# Nanobody design against a Spo0A C-terminal domain

The target was a Lachnospiraceae protein containing the C-terminal domain of the sporulation initiation factor Spo0A. The site comprised helices and adjoining loops, with hydrophobic side chains set among charged ones.

Target sequence: MDEIHKLLWRIGLRPNYVGYHYLAYAIKLVTEDETYLFNVTKRLYPEIASHSGTKVKNVERAIRSLITNYWDQFGGSYLSHLFGCPIVTKPYTREFIAILANILKLNTYV

Starting nanobody (VHH): QVQLQESGGGLVQAGGSLRLSCAASGYTDSLQLMGWYRQAPGKEREFVAAIFKSGVTFYADSVKGRFTISRDNAKNTVYLQMNSLKPEDTAVYYCAAVTSRDLDYSYWGQGTQVTVSS

The predicted pose of the binder on its target:
């Protein structure tokens, strides 16, 4: 979790948004089991919602809104640098989570 | 409805190469993410590689640098080029796909056996 928060702060995300903590937990789950990327509505979001004491639709909407705000403010150039591949259009939620989980694994691998 | 058909598996010597293909048919216009998983006997299914419609790729650490995933969107086909194969790569390889239209509905192929002998 500490490395996830460091990454989010590094790319300009801050914990004052509700979607921040949902996103942080999503990255944790996907880092542990990438199959969550193939089951976001039936597994990923419900697990985040249960952990956070909220509804699944709140999780989805908050993360999506956070991604839109991020993209409008920062675009993709720094994220492309960290990921090592061009990210030229705003990613969908599934793709955004996957990109961050992958960057985290590259930076925290022992 | 989407159907996934894997091909290209087989027996190969360690250090060799194989190329897997997975052709998607049916309502394929919205396939957002396609990828490969593998399962060895007595082990849990393991992520191998995935590619988004945009071309963004992901790899498990165990295959990075040896395997390359690619995608032909016109043919709705994903490929896995497997080089420098090791005995621990022996598994049934499953194609998987997710559509953006269904938001979360995943599809799986029947699998293709890859066996790497020493």
């Amino acid at each position: 979790m500490d490395e996830i928060h460091k990454l989010l702060w590094r790319i300009g995300l801050r914990p004052n948004y509700v979607g921040y903590h949902y996103l942080a937990y999503a990255i944790k789950l996907v880092t542990e089991d990438e199959t969550y990327l193939f089951n976001v509505t039936k597994r990923l979001y419900p697990e985040i919602a249960s952990h956070s004491g909220t509804k699944v639709k709140n999780v989805e909407r908050a993360i999506r809104s956070l991604i839109t705000n991020y993209w409008d403010q920062f675009g993709g150039s720094y994220l492309s640098h960290l990921f090592g591949c061009p990210i030229v259009t705003k990613p969908y939620t599934r793709e955004f989570i996957a990109i961050l989980a992958n960057i985290l694994k590259l930076n925290t691998y022992v | 409805q989407v159907q996934l058909q894997e091909s290209g598996g087989g027996l190969v010597q360690a250090g060799g190469s194989l190329r897997l293909s997975c052709a998607a048919s049916g309502y394929t216009d919205s396939l957002q993410l396609m990828g490969w998983y593998r399962q060895a006997p007595g082990k849990e299914r393991e992520f191998v590689a995935a590619i988004f419609k945009s071309g963004v790729t992901f790899y498990a650490d165990s295959v990075k640098g040896r395997f390359t995933i690619s995608r032909d969107n016109a043919k709705n086909t994903v490929y896995l080029q497997m080089n420098s194969l090791k005995p621990e790569d022996t598994a049934v390889y499953y194609c998987a796909a997710v559509t953006s239209r269904d938001l979360d509905y995943s599809y799986w192929g029947q699998g293709t056996q890859v066996t790497v002998s020493s």

All structures were predicted, and every binding outcome was computed from them rather than measured. Numbering runs sequentially along each chain, without an antibody scheme. Each candidate was built on and compared with the best design so far, initially the starting nanobody.

## 1. Leu33Asn, Met34Arg, Leu103Met, Ser106Val

In the binder, CDR1 Leu33 had packed on target Leu37 and Phe38, and CDR3 Leu103 had made a backbone hydrogen bond to target Arg94. Met34 and Ser106 had grazed target Phe38.

The variant was predicted to perform far worse and was dropped. It had no reliable pose, though polar residues facing a hydrophobic patch were a plausible cause.

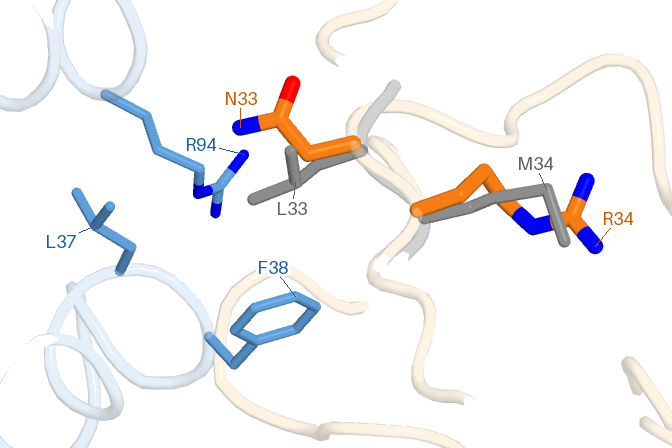
Leu33Asn and Met34Arg near target Leu37, Phe38 and Arg94, with designs superposed, old side chains gray, new ones orange and target residues blue. These views use one predicted model apiece and draw its polar contacts as dashes; the discussion ignores those that don't recur across predictions.

## 2. Leu33Asp, Gly35Phe, Asp104Phe

Binder Leu33 and, marginally, Gly35 had touched target Phe38. CDR3 Asp104 had hydrogen-bonded to the backbone of target Val40, Thr41 and Lys42.

The predicted outcome was a large decline, so the candidate was discarded. Its placement was uncertain, but Asp33 may have buried a charge, and a phenylalanine side chain could not accept those hydrogen bonds.

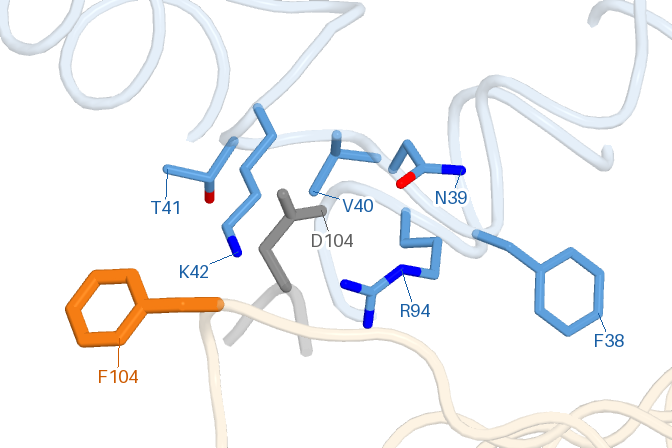
Asp104Phe beside target Asn39 through Lys42, with designs superposed.

## 3. Tyr105Gly

Binder Tyr105, in CDR3, had made no consistent target contact.

The substitution had a neutral influence on predicted binding and was not kept. Glycine made no steady contact either, suggesting that the ring contributed little in this pose.

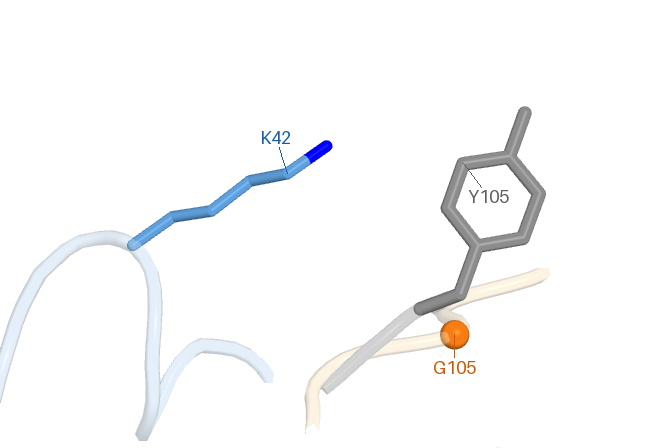
Tyr105Gly near target Lys42.

## 4. Phe52Ala, Ser54Val

In the binder's CDR2, Phe52 had rested on target Arg94, Glu95 and Ala98, while Ser54 had hydrogen-bonded to Glu95.

The prediction classed this pair as strongly affinity-reducing, and it was rejected. No dependable pose emerged. Alanine may have left too much space against the target helix, and valine lacked serine's hydroxyl.

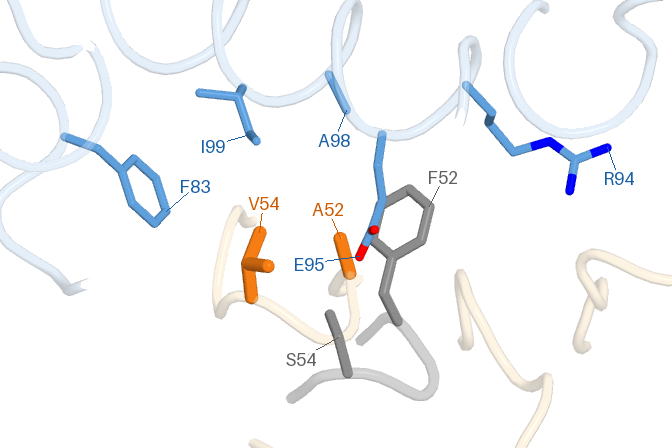
Phe52Ala and Ser54Val near target Arg94, Glu95 and Ala98.

## 5. Leu33Lys, Phe52Tyr, Thr57Ser, Phe58Asn

Binder Leu33 had covered target Leu37 and Phe38, while Phe52 and Phe58 had lain along the target helix from Arg94 to Asn102. Thr57 had no steady partner.

The variant performed far worse in the model and was dropped. The binder could not be placed reliably, perhaps because its hydrophobic contact residues had become more polar.

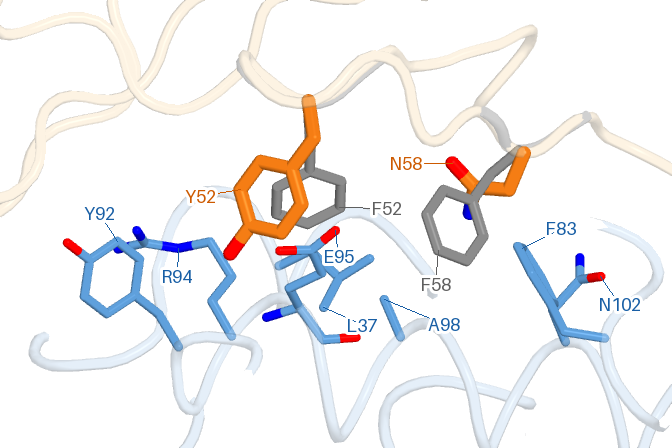
Phe52Tyr and Phe58Asn near target Arg94, Ala98 and Asn102, with designs superposed.

## 6. Arg101Gly, Asp104Glu, Ser106Arg

In the binder's CDR3, Arg101 had no regular contact, Asp104 had held the target's Asn39–Lys42 loop, and Ser106 had brushed target Phe38.

Predicted binding was essentially unchanged, and the candidate was not adopted. Glu104 still bonded to target Val40 and Thr41 and gained a salt bridge with Arg94, while Arg106 hydrogen-bonded to target Asn39. Losing the Lys42 contact and binder Leu103's bond to Arg94 may have offset these gains.

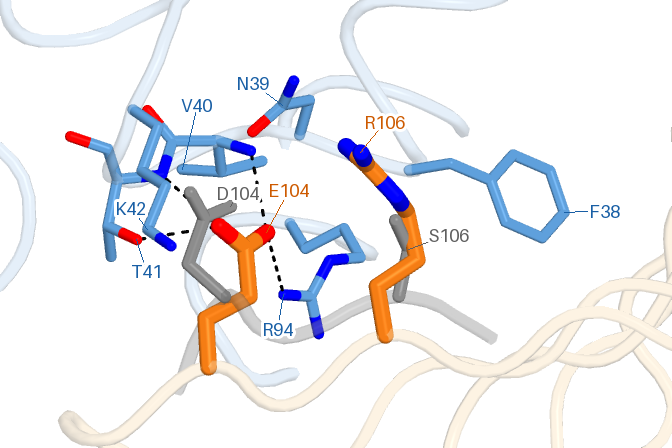
Asp104Glu and Ser106Arg near target Asn39, Val40, Thr41 and Arg94.

## 7. Leu33Tyr, Tyr105Phe

Binder Leu33 had sat against target Leu37 and Phe38, whereas Tyr105 had no stable contact.

These substitutions strongly disfavored predicted binding and were discarded. The pose was unresolved. Since position 105 had tolerated glycine, crowding by Tyr33 was the likelier, though unproven, cause.

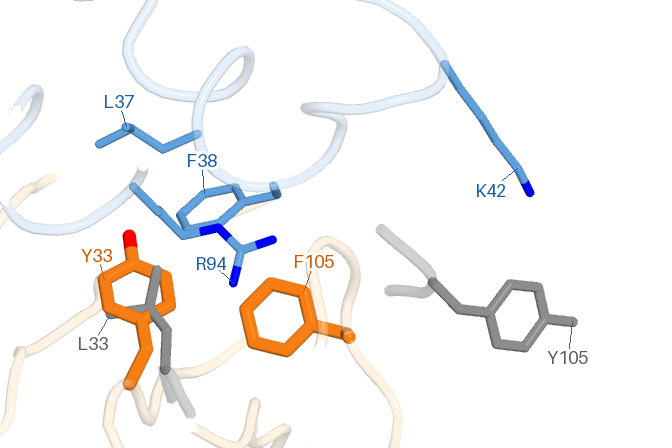
Leu33Tyr and Tyr105Phe near target Leu37, Phe38 and Lys42.

## 8. Gly35Leu, Val98Asn, Asp104Gly

Binder Gly35 had skimmed target Phe38, CDR3 Val98 had packed on Phe38 and Arg94, and Asp104 had bonded to the target loop's backbone.

The set was computed to be strongly affinity-reducing and was rejected. There was no trustworthy pose; added polarity beside Phe38 or the missing carboxylate could have contributed.

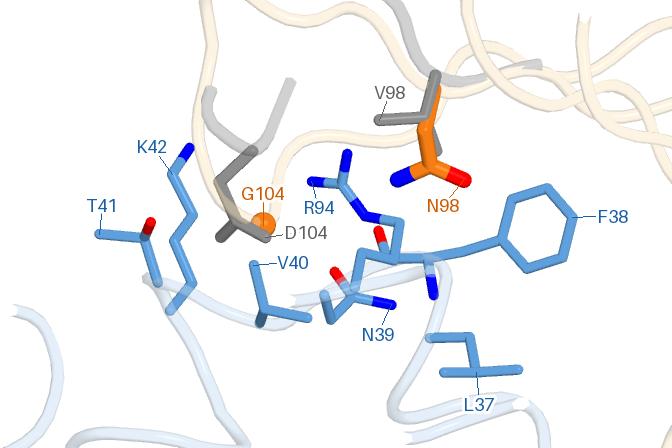
Asp104Gly and Val98Asn near target Phe38, Val40, Thr41 and Arg94, with designs superposed.

## 9. Met34Leu, Ser54His, Val56Met

Binder Met34 had lightly touched target Phe38. In CDR2, Ser54 had bonded to target Glu95 and Val56 had packed on target Phe83.

The variant was predicted to perform worse and was dropped. Without a convincing pose, contacts could not explain the result.

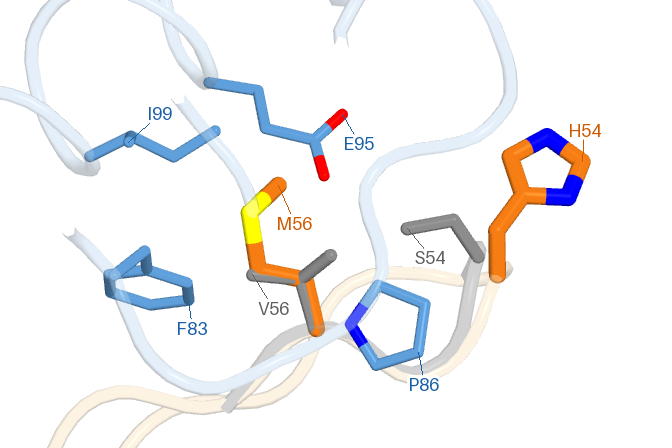
Val56Met and Ser54His near target Phe83, Glu95 and Ile99, with designs superposed.

## 10. Ser100Gly, Arg101Glu

Neither of these binder CDR3 residues had made a steady target contact.

The predicted outcome was an improvement, and this became the best design so far. Glu101 formed a salt bridge with target Arg64 and packed on Tyr92. Gly100 grazed target Arg94, although binder Leu103 lost its bond there. Charge reversal plausibly suited the nearby target arginines, but its effect was not separated from the glycine's.

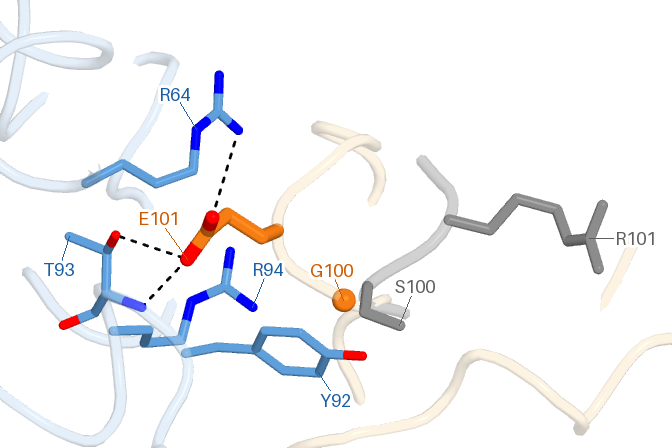
Arg101Glu and Ser100Gly near target Arg64, Tyr92 and Arg94, with designs superposed.

## 11. Leu33Ala, Ala96Tyr, Glu101Ser, Asp102Glu

Binder Leu33 and CDR3 Ala96 had packed on target Phe38. Glu101 and Asp102 had both paired with target Arg64, with Asp102 also near the like-charged target Glu60.

The substitutions disfavored modelled binding and were not kept. Tyr96 still contacted Phe38, and Glu102 bonded to target Thr93 while remaining near Glu60. However, both salt bridges disappeared and Ala33 scarcely reached Phe38, losses that probably outweighed the gains.

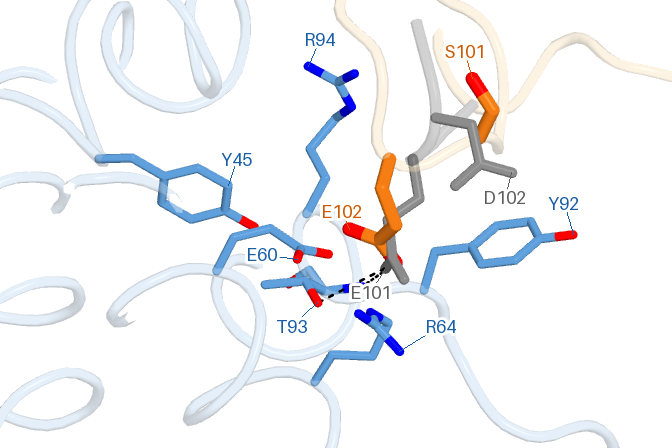
Asp102Glu and Glu101Ser near target Glu60, Arg64 and Thr93.

## 12. Gln32Ser, Ser54Met, Val56Ile, Phe58Tyr

Binder Gln32, in CDR1, had packed on target Tyr92. In CDR2, Ser54 had bonded to target Glu95, Val56 had touched Phe83, and Phe58 had met Ala98 and Asn102.

The set was predicted to be affinity-enhancing and was carried forward. Ser32 took over hydrogen bonding to Glu95. Met54 and Ile56 both packed on target Phe83 and Ile99, with Ile56 also reaching Ala98 and Asn102, while Tyr58 shifted to target Glu34, Leu37 and Phe38. Fuller hydrophobic coverage probably outweighed some lost CDR1 and framework contacts, though no substitution was isolated.

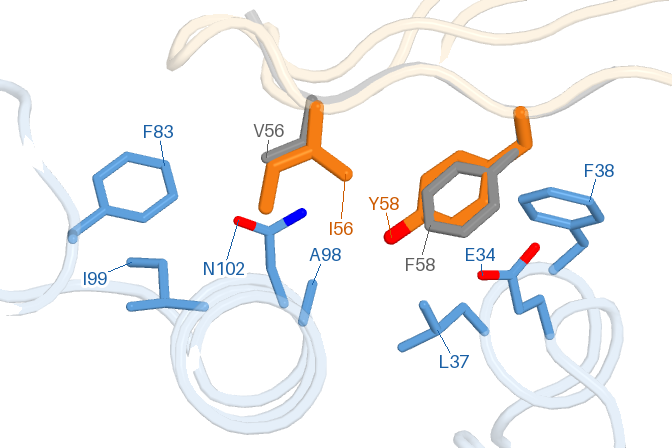
Phe58Tyr and Val56Ile near target Leu37, Phe38, Phe83 and Ile99, with designs superposed.

## 13. Phe52Tyr, Ile56Glu, Tyr58Met, Gly100Met

Binder Phe52 had lain on target Arg94, Glu95 and Ala98, Ile56 on the Phe83 patch, and Tyr58 on the Phe38 patch. Gly100 had brushed target Tyr92.

The variant performed far worse in the prediction and was dropped. Its pose was uncertain, but a charged Glu56 facing hydrophobic residues was one likely liability.

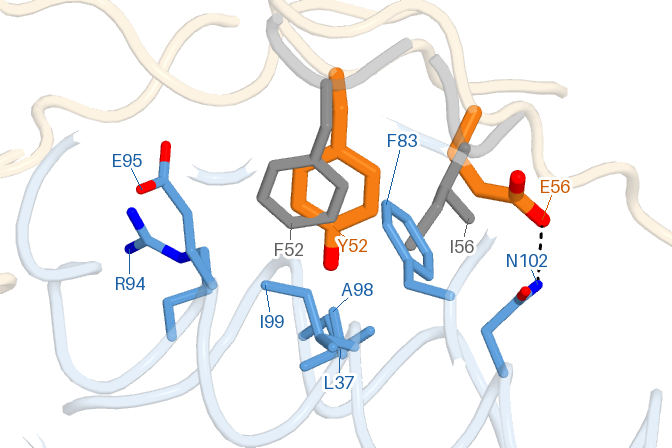
Phe52Tyr and Ile56Glu near target Phe83, Glu95, Ala98 and Ile99.

## 14. Lys53Arg

Binder Lys53, in CDR2, had no persistent target contact.

Predicted binding improved, and the substitution was retained. Arg53 formed a salt bridge with target Glu95 and packed on Tyr92. With charge unchanged, arginine's reach and flat guanidinium group probably made the difference.

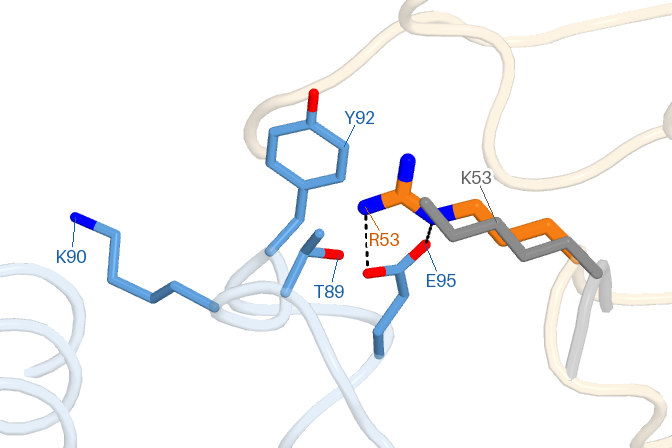
Lys53Arg near target Tyr92 and Glu95.

## 15. Phe52Leu, Val98Ala, Tyr105Phe

Binder Phe52 had packed on target Arg94, Glu95 and Ala98. Binder Val98 had also met Arg94, and Tyr105 now grazed target Phe38.

Together these favored predicted binding, giving a new best design so far. Phe105 packed on Phe38, and binder Asp102 gained a backbone hydrogen bond to Arg94. Binder Leu52 and Ala98 made only light contact, and binder Ser32 and Glu101 lost contacts with target Tyr92 and Thr93, respectively. The smaller side chains may have let CDR3 settle differently.

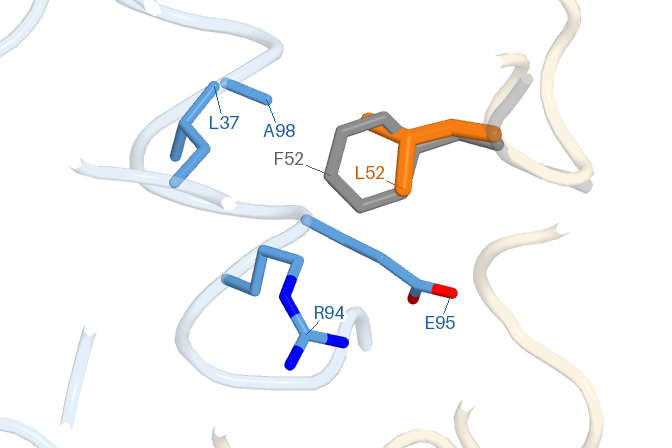
Phe52Leu near target Arg94, Glu95 and Ala98.

## 16. Leu33His, Ala50Val

Binder Leu33 had packed on target Phe38 and Arg94, and CDR2 Ala50 on Phe38.

The pair was computed to be strongly affinity-reducing and was rejected. Val50 stayed on Phe38, but His33 left it and hydrogen-bonded to Arg94. Binder Ser32 and Asp104 lost their bonds to target Glu95 and Val40, respectively, suggesting a wider disturbance.

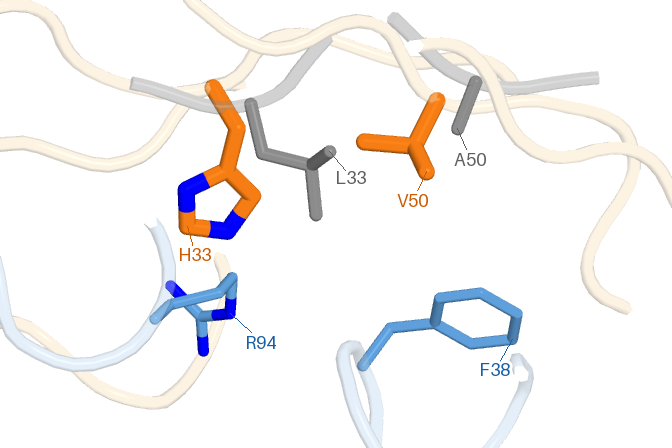
Leu33His and Ala50Val near target Phe38 and Arg94.

## 17. Met54Val, Ala98Val, Leu103Val, Asp104Ser

Binder Met54 had covered target Phe83, Glu95 and Ile99, and binder Ala98 had grazed target Arg94. Leu103 had packed on target Val40 and Tyr45 and bonded to Arg94, while Asp104 had bonded to Val40's backbone.

The variant was predicted to perform far worse and was discarded. Val98 packed on Arg94, but Val54 kept only Phe83, Val103 made only glancing contacts, and Ser104 had no steady partner. The shortened side chains probably lacked reach.

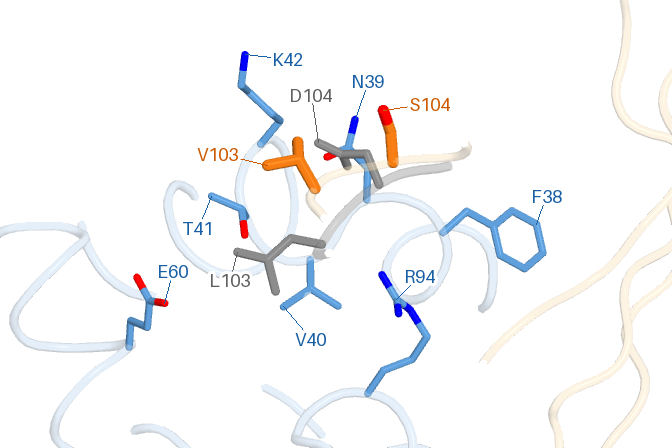
Leu103Val and Asp104Ser near target Val40, Thr41 and Arg94.

## 18. Ile56Pro

Binder Ile56 had packed on target Phe83, Ala98, Ile99 and Asn102.

Predicted binding declined, so isoleucine stayed. Pro56 lost Ala98 and Ile99, and binder Arg53 no longer packed on target Glu95. Proline probably filled the patch less well and may have constrained CDR2.

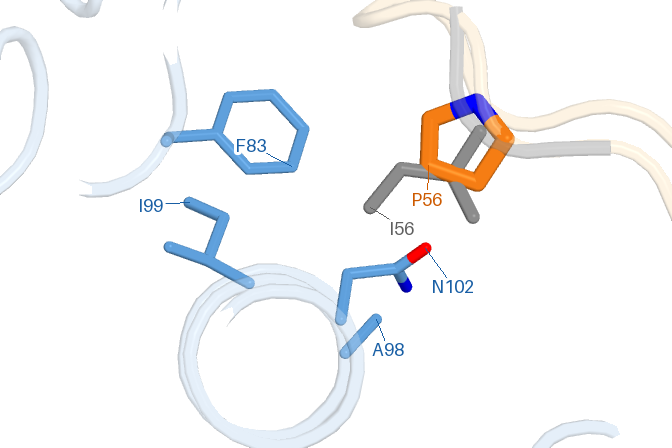
Ile56Pro near target Phe83, Ala98, Ile99 and Asn102.

## Final design

Candidate 15, which included the substitutions from candidates 10, 12 and 14, was best overall. Its predicted binding was far better than the starting nanobody's, with a confidently modelled interface.

Final sequence: QVQLQESGGGLVQAGGSLRLSCAASGYTDSLSLMGWYRQAPGKEREFVAAILRMGITYYADSVKGRFTISRDNAKNTVYLQMNSLKPEDTAVYYCAAATGEDLDFSYWGQGTQVTVSS

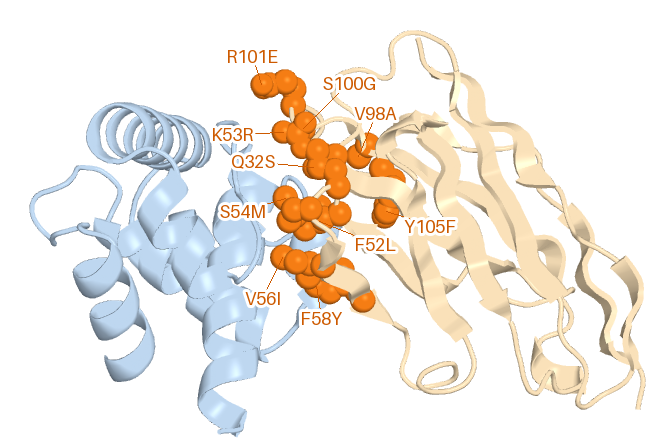
The final complex, with the target pale blue, the binder pale orange and substituted side chains as orange spheres.

## What the target favored

The predictions favored hydrophobic coverage of two target patches. Binder Leu33, Phe47, Ala50, Tyr58 and Phe105 surrounded target Phe38, while Met54 and Ile56 covered target Phe83 and Ile99. Between them, target Glu95 suited an arginine at binder position 53 and a hydroxyl at 32.

Target Arg94 bonded to the backbone of binder Thr99, Asp102 and Leu103. The models favored leucine at 103 for reaching target Val40 and Tyr45, and an acidic residue at 104 for the target loop's backbone. Binder Glu101 ended up packing on target Tyr92, without its earlier salt bridge.

The predictions argued against proline at binder position 56 and, less directly, against replacing Leu33, putting polar residues on the hydrophobic patches, tyrosine at 52, valine at 54, or losing the acid at 104. Those latter warnings came from combined substitutions, so individual effects remained uncertain.